A glycine sits partway along a surface helix of the target, a bacterial DUF3795 domain-containing protein. With no side chain, it leaves the backbone exposed between a valine and a leucine. Our starting design, a 67-residue minibinder with three helices, lies across this spot.

Target sequence: MPEWTEKEIADKKLMAPCGLYCGTCGVYIATRDNNKKFKAVLGGLYGTRPEETECLGCMQADPPEKLYAFCRACTIRECVSQKGYYSCHQCDQWPCDQITTFGLATGRRVMQHAIPLWREKVAEHGDEKGSIEWARAECRRYHCPDCGNPLFRGAQRCRACGRSVADDLDGSL

Starting binder: MSLEELEEMEDQMFQMISDFLFEHDDDDDDDDSLKIVRSFLQEMRKIFAAYYKENYGEYYYFHYFLQ

Here is the predicted structure of the unmutated complex.
Amino acid sequence: MPEWTEKEIADKKLMAPCGLYCGTCGVYIATRDNNKKFKAVLGGLYGTRPEETECLGCMQADPPEKLYAFCRACTIRECVSQKGYYSCHQCDQWPCDQITTFGLATGRRVMQHAIPLWREKVAEHGDEKGSIEWARAECRRYHCPDCGNPLFRGAQRCRACGRSVADDLDGSL
Amino acid sequence: MSLEELEEMEDQMFQMISDFLFEHDDDDDDDDSLKIVRSFLQEMRKIFAAYYKENYGEYYYFHYFLQ
Repeated sequence: MPEWTEKEIADKKLMAPCGLYCGTCGVYIATRDNNKKFKAVLGGLYGTRPEETECLGCMQADPPEKLYAFCRACTIRECVSQKGYYSCHQCDQWPCDQITTFGLATGRRVMQHAIPLWREKVAEHGDEKGSIEWARAECRRYHCPDCGNPLFRGAQRCRACGRSVADDLDGSL
Repeated sequence: MSLEELEEMEDQMFQMISDFLFEHDDDDDDDDSLKIVRSFLQEMRKIFAAYYKENYGEYYYFHYFLQ
């Protein structure tokens, strides 16, 4: 699987307000890699057919080219937009009920480290550069330590070399 | 079932997904294996959705797709 490019890392379309960076989302990765099997497996989990299990980022301009149903219905994104924010790191109510009741556990774990990191990067570098450095850090976190291949959120094992990934890849609650 | 037990089931599900993706990474994959994995995941989805609907109500994502 190819590494993320600098264009992807800088792409605002992938900067999900909830802290679940789209570049490490299984549905995004399956779409960019045209991986039909990965789409089929994820569709089984989320209740969609493989051809519907596609996404090019939750912050695509309207109308989106490929926006997954899960992202289309996202109330966290709607909340951030209504408050005039681009990210939950800007909200003084974080973590709110939407964050603490987010299913699945993988997402809840990631948000606990990703949003504070985003806030830190923005404090250091400003909104635009800080957000890019945040996305870069998320991409670095999601590399296999043995072979360097990109990992997806929730991965328990590297798809390329079979190495078990650490229990704390997504973080802890 | 507790939230901790649910989260353990979710992790076991992601272990199965991870193992399947590594073990069946080529185009000659057994359609029967994929069908079995998809069927299992659909049953797990029902269990998770039911738990979250009962315990988190209308705030929860999987609950959202039951409408």

The glycine is the target's G44, and the binder's second helix covers it. The first helix runs past the target's A105, L45, V41 and R157, while the third approaches its F70. Every structure and binding effect here comes from computation, not measurement. Each round mutates the best binder so far, called the incumbent, and is judged against it.

## Round 1: L3->A and Q15->E

After L3->A and Q15->E, the binder shows predicted parity in affinity with the incumbent. In the first helix, L3 only grazes the target's R108, so alanine gives up little. Glutamate resembles glutamine in shape and keeps position 15 against the target's Q156. Neither mutation is kept.

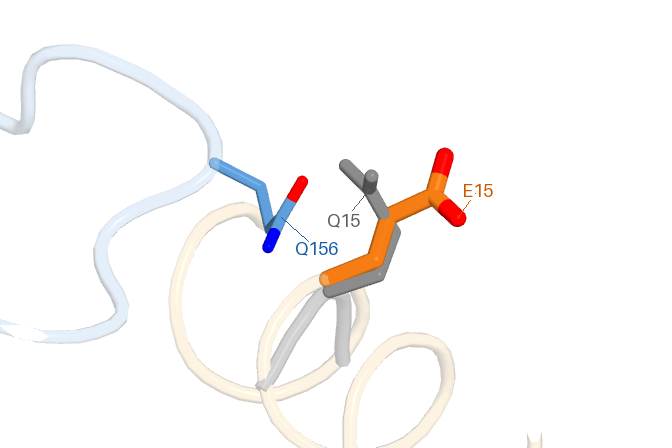
Q15->E beside the target's Q156, with the old side chain gray, the new one orange and target residues blue. These views use one predicted model apiece and draw its polar contacts as dashes; the text counts only contacts that most of the models share.

## Round 2: F14->Y and L21->V

If F14->Y and L21->V are introduced, binding is expected to stay about the same. Both lie in the first helix. Tyrosine keeps the target's T106 and G154 but trades L104 and F152 for L45 and Q156. The shorter valine holds the target's F38 and R159 and lets go of F152. New hydrogen bonds from binder E10 to target T106 may offset the losses. The incumbent stands.

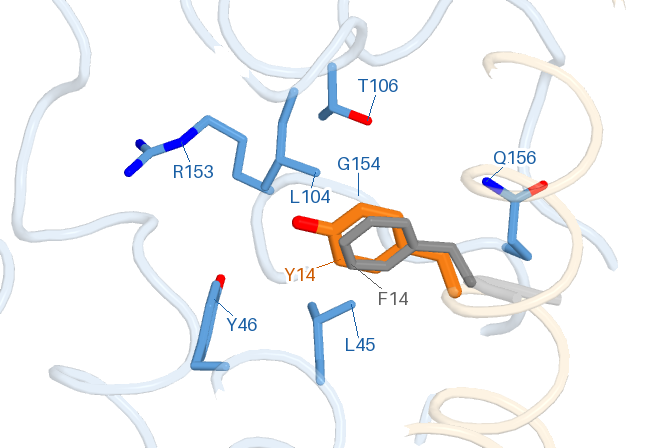
F14->Y with target residues including L45, L104, T106, G154 and Q156.

## Round 3: I17->V and F22->V

Together, I17->V and F22->V leave the design a stronger binder, by prediction. Both shrink side chains on the first helix. Position 17 still meets the target's V41 and now also L45. Position 22 keeps the target's R157, R159 and G162 while releasing A160 and C161.

Smaller side chains may let the helix settle differently: binder E10 gains hydrogen bonds to target T106, though binder E23 loses its salt bridge to R157. Those hydrogen bonds also appear in round 2, so they are not a full explanation. Neither mutation can be credited alone, and both enter the new incumbent.

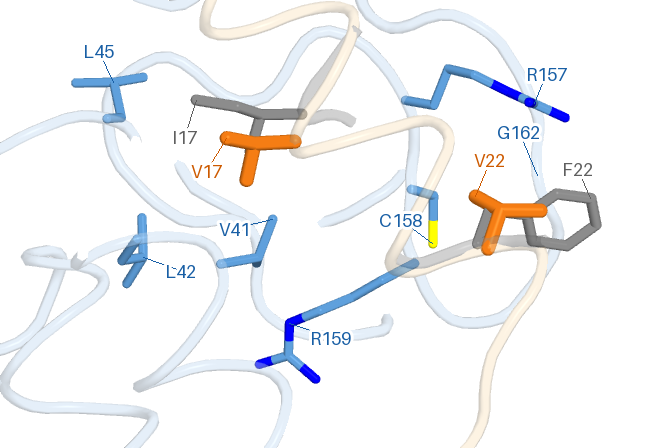
I17->V and F22->V with target residues including V41, L45, R157, R159 and G162.

## Round 4: Y64->L

The computed verdict on Y64->L is unchanged binding. Leucine rests against the target's F70 just as this third-helix tyrosine does, suggesting that the contact needs no aromatic ring. Y64 stays.

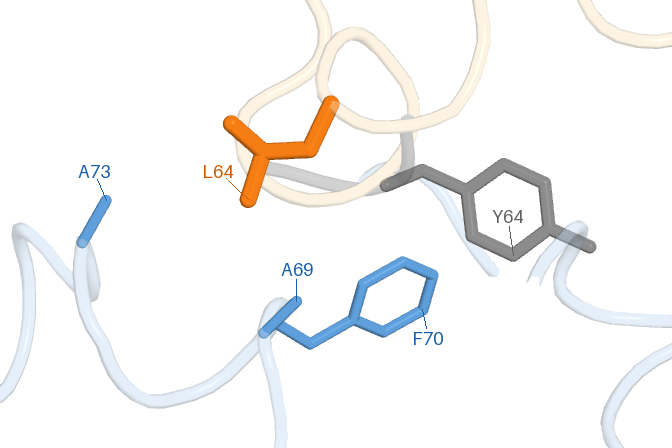
Y64->L near the target's A69, F70 and A73, with the old binder laid onto the new pose.

## Round 5: L41->Y and H63->Y

After L41->Y and H63->Y, the binder shows a large predicted loss in affinity. In the second helix, tyrosine covers the target's G44 and L45 as leucine does. In the third, position 63 goes from no lasting contact to touching the target's T75. Binder D28 loses its salt bridge to target K37.

A bulky ring with a hydroxyl may suit the flat, largely nonpolar patch at G44 poorly, but this pair cannot tell us which mutation is responsible. Both are discarded.

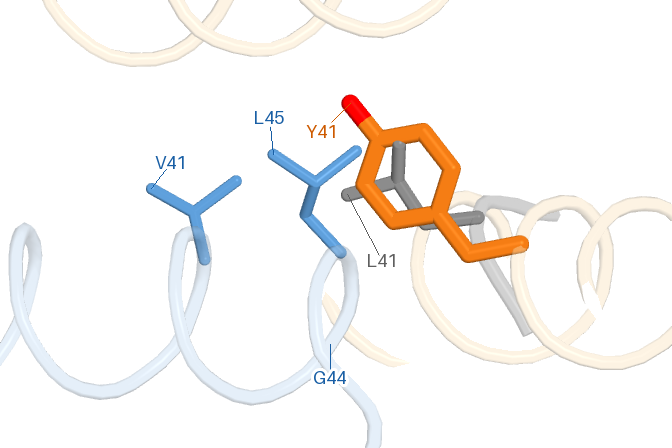
L41->Y over the target's V41, G44 and L45.

## Round 6: L41->M

If L41->M is introduced, modelled binding stays about the same. Methionine is nonpolar, flexible and close to leucine in volume, and it covers the same target residues, G44 and L45. The incumbent keeps leucine.

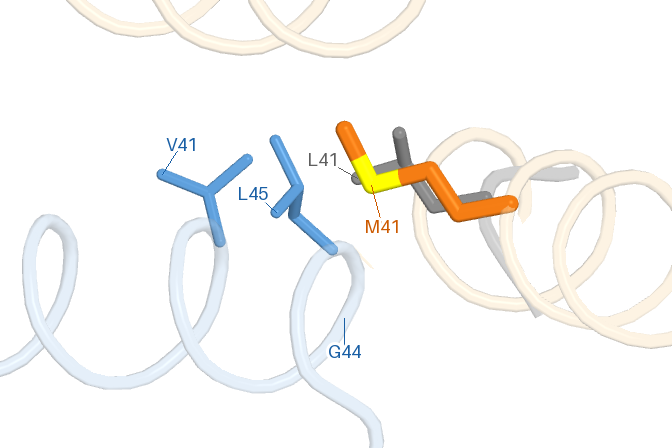
L41->M facing the target's V41, G44 and L45.

## Round 7: Y59->R and Y64->M

Y59->R and Y64->M leave the design an equally good binder in the prediction. Loop position 59 has no lasting target contact with either side chain. Methionine at 64 gives up the target's F70, which hints that this contact contributes little. Neither is carried forward.

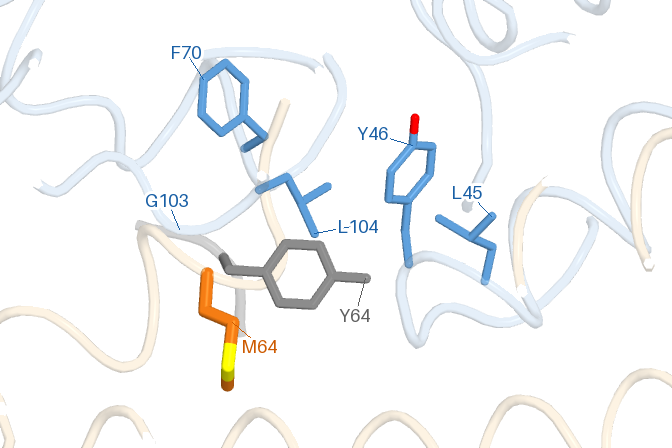
Y64->M with the target's L45, Y46, F70, G103 and L104.

## Round 8: D30->K and L34->W

For D30->K and L34->W, the predicted verdict is unchanged binding. The loop residue D30 only brushes the target's K37, and lysine loses that contact. In the second helix, tryptophan keeps the target's A40 and exchanges V41 for P50. The larger ring seems to relocate contact more than add it, and the incumbent stands.

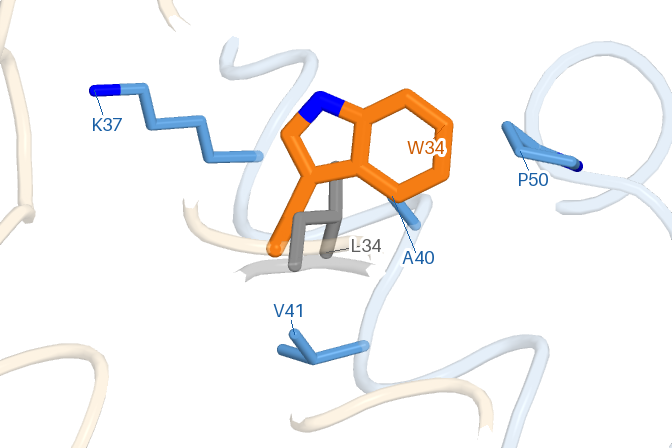
L34->W among the target's K37, A40, V41 and P50.

## Round 9: D28->N and Q67->F

After D28->N and Q67->F, predicted affinity is level with the incumbent's. Removing the charge at loop position 28 breaks the salt bridge to the target's K37, although the backbone hydrogen bond survives. At the binder's C-terminus, phenylalanine reaches the target's F70, where glutamine has no lasting contact. The effects may cancel, or both may be small. Neither mutation is kept.

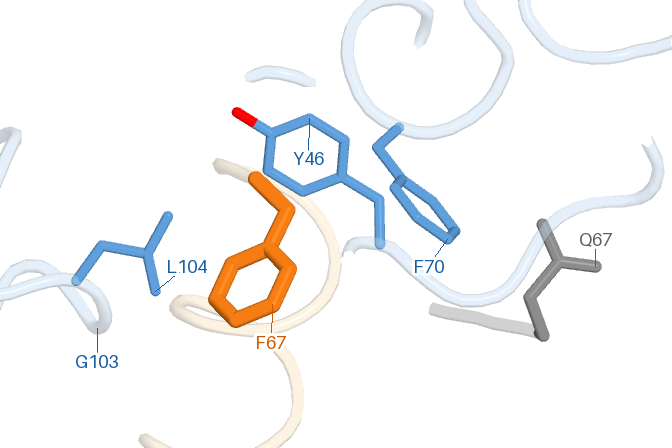
Q67->F with the target's Y46, F70, G103 and L104, the old binder laid onto the new pose.

## Round 10: L41->F and F65->L

If L41->F and F65->L are introduced, binding is predicted to hold about steady. Phenylalanine covers the target's G44 and L45, so a wholly nonpolar ring appears to fit there. In the third helix, F65 skims the target's Y46 and F70, whereas leucine sits firmly against F70. The incumbent is retained.

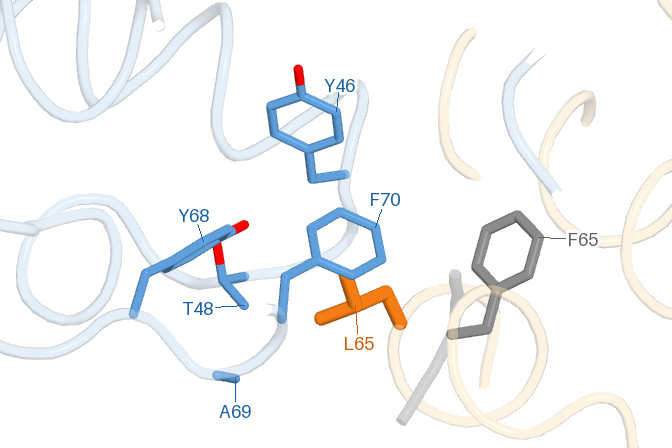
F65->L near the target's Y46, T48, Y68, A69 and F70.

## Round 11: Y64->I

Y64->I leaves the binder equally good, as modelled. Isoleucine keeps the target's F70 and adds A69 and A73. With tyrosine, leucine, methionine and isoleucine all faring alike, position 64 looks permissive, and extra contact need not mean extra affinity. Y64 remains.

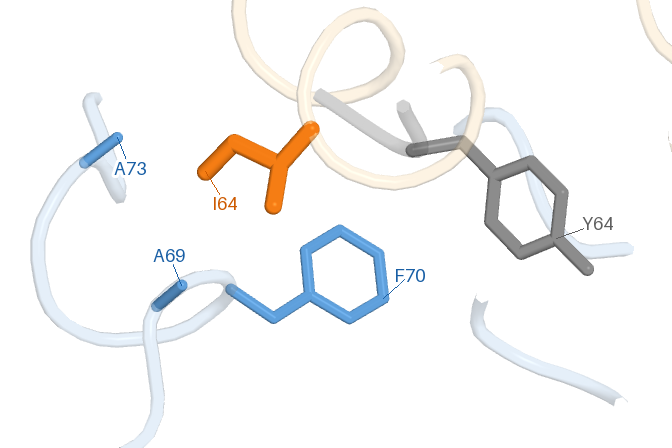
Y64->I against the target's A69, F70 and A73, with the old binder laid onto the new pose.

## Round 12: R45->V

The verdict on R45->V is no change in predicted binding. This second-helix arginine stretches along the target's Y46 and G47, while the short valine touches the target's L45 instead. The arginine forms no salt bridge with the target, which may be why its charge is dispensable. The mutation is not kept.

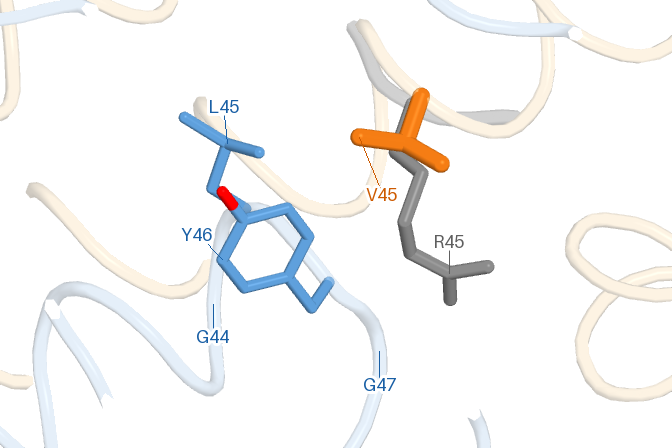
R45->V beside the target's G44, L45, Y46 and G47.

## Round 13: L21->I

After L21->I, the binder is expected to match the incumbent in affinity. Leucine nestles among the target's F38, V41, F152 and R159, and isoleucine retains only F38 and R159. As with valine in round 2, a branched nonpolar side chain reaching that pair seems sufficient. L21 stays.

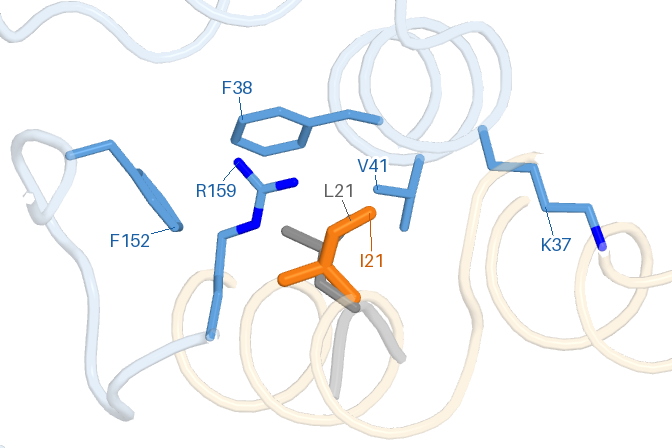
L21->I among the target's K37, F38, V41, F152 and R159.

## Round 14: Y60->H

If Y60->H is introduced, binding is predicted to improve. Tyrosine at this third-helix position makes no lasting target contact. Histidine lies against the target's A73 and hydrogen-bonds to its backbone. Next door, binder Y59 now meets the target's F102 and hydrogen-bonds to the backbone of G103.

The smaller, polar ring plausibly anchors this end of the helix and helps its neighbor engage. Since it is the only mutation, Y60->H earns the credit and joins the incumbent.

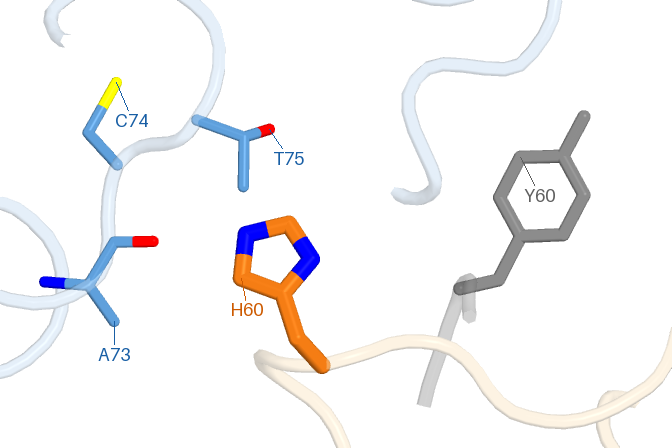
Y60->H by the target's A73, C74 and T75, with the old binder laid onto the new pose.

## Round 15: L41->H

L41->H leaves the design a far weaker binder, by prediction. Histidine stays over the target's G44 and hydrogen-bonds to the backbone of V41, but loses L45. The whole binder shifts, and its F20 comes away from the target's K37.

The new hydrogen bond apparently cannot pay for placing a polar ring on a patch that accepts leucine, methionine and phenylalanine. The mutation is rejected.

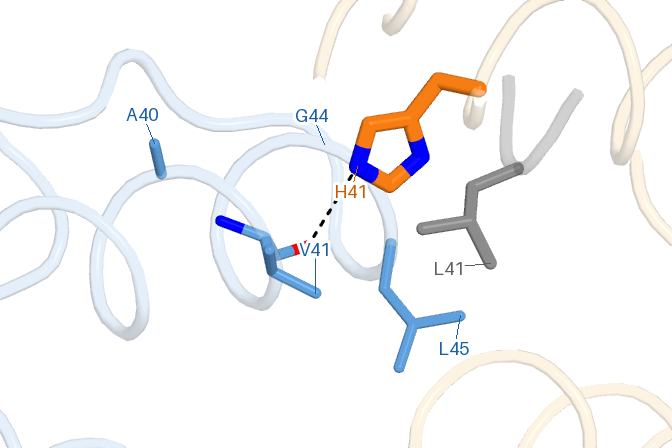
L41->H over the target's A40, V41, G44 and L45.

## Round 16: E23->D

The modelled verdict on E23->D is unchanged binding. At the end of the first helix, neither acid makes a lasting contact with the target, so shortening the side chain has little to disturb. E23 remains.

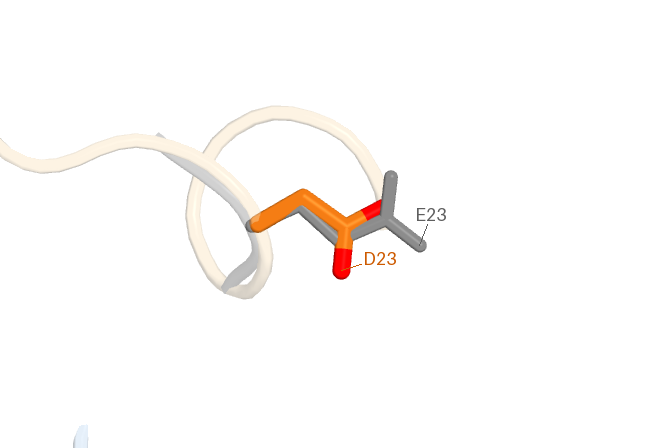
E23->D, with no target residue close enough to be drawn.

## Round 17: Q15->E and L41->W

After Q15->E and L41->W, the binder shows a predicted loss in affinity. Glutamate again keeps the target's Q156. Tryptophan adds the target's V41 to G44 and L45, but binder E7 loses its salt bridge to target R109 and binder F14 loses target F152.

Q15->E belongs to a neutral pair in round 1, so suspicion falls on tryptophan, whose bulk and polar ring NH may fit poorly. It is not tested alone, however, and neither mutation is kept.

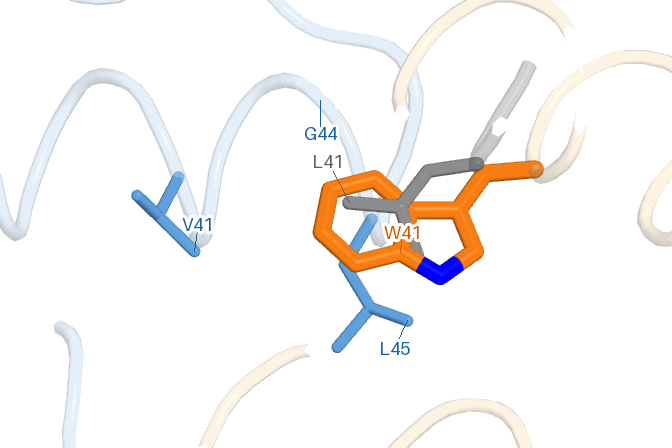
L41->W over the target's V41, G44 and L45.

## What the target wants

The best design is the round 14 incumbent, carrying I17->V, F22->V and Y60->H. Its predicted binding is far better than the starting design's, and its interface is modelled with confidence.

Final binder: MSLEELEEMEDQMFQMVSDFLVEHDDDDDDDDSLKIVRSFLQEMRKIFAAYYKENYGEYHYFHYFLQ

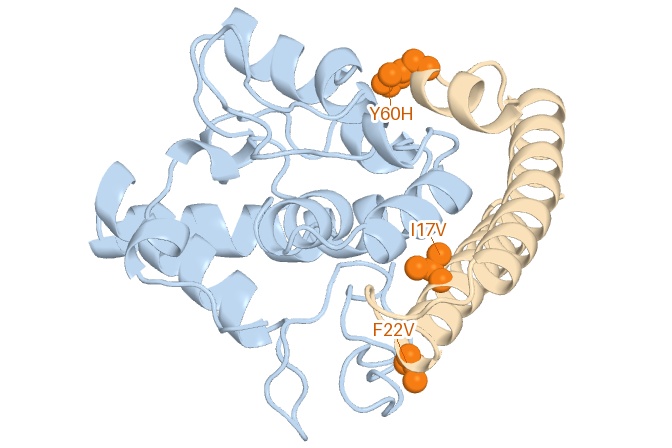
The final complex, with the target pale blue, the binder pale orange and side chains that differ from the start as orange spheres.

The predictions favor a nonpolar core along the first helix. Binder M13, F14, V17, F20 and L21 cover the target's F38, V41, L45 and F152, and the compact valines at 17 and 22 are favored as a pair. Polar contacts flank this core, though they are not tested individually: binder E7, D11 and D19 pair with the target's R108, R109 and R157, and binder E10 and S18 hydrogen-bond to its backbone.

Around the third helix, the predictions favor histidine at binder position 60, bonded to the target's A73 backbone, with Y59, Y61 and F62 against the target's F102 to L104 loop. Binder positions 23, 45 and 64 tolerate the substitutions tried, without gain.

Over the target's G44, the predictions favor a nonpolar side chain at binder position 41: leucine, methionine or phenylalanine. Avoid histidine there, and be wary of tyrosine and tryptophan, each part of a pair predicted to weaken binding.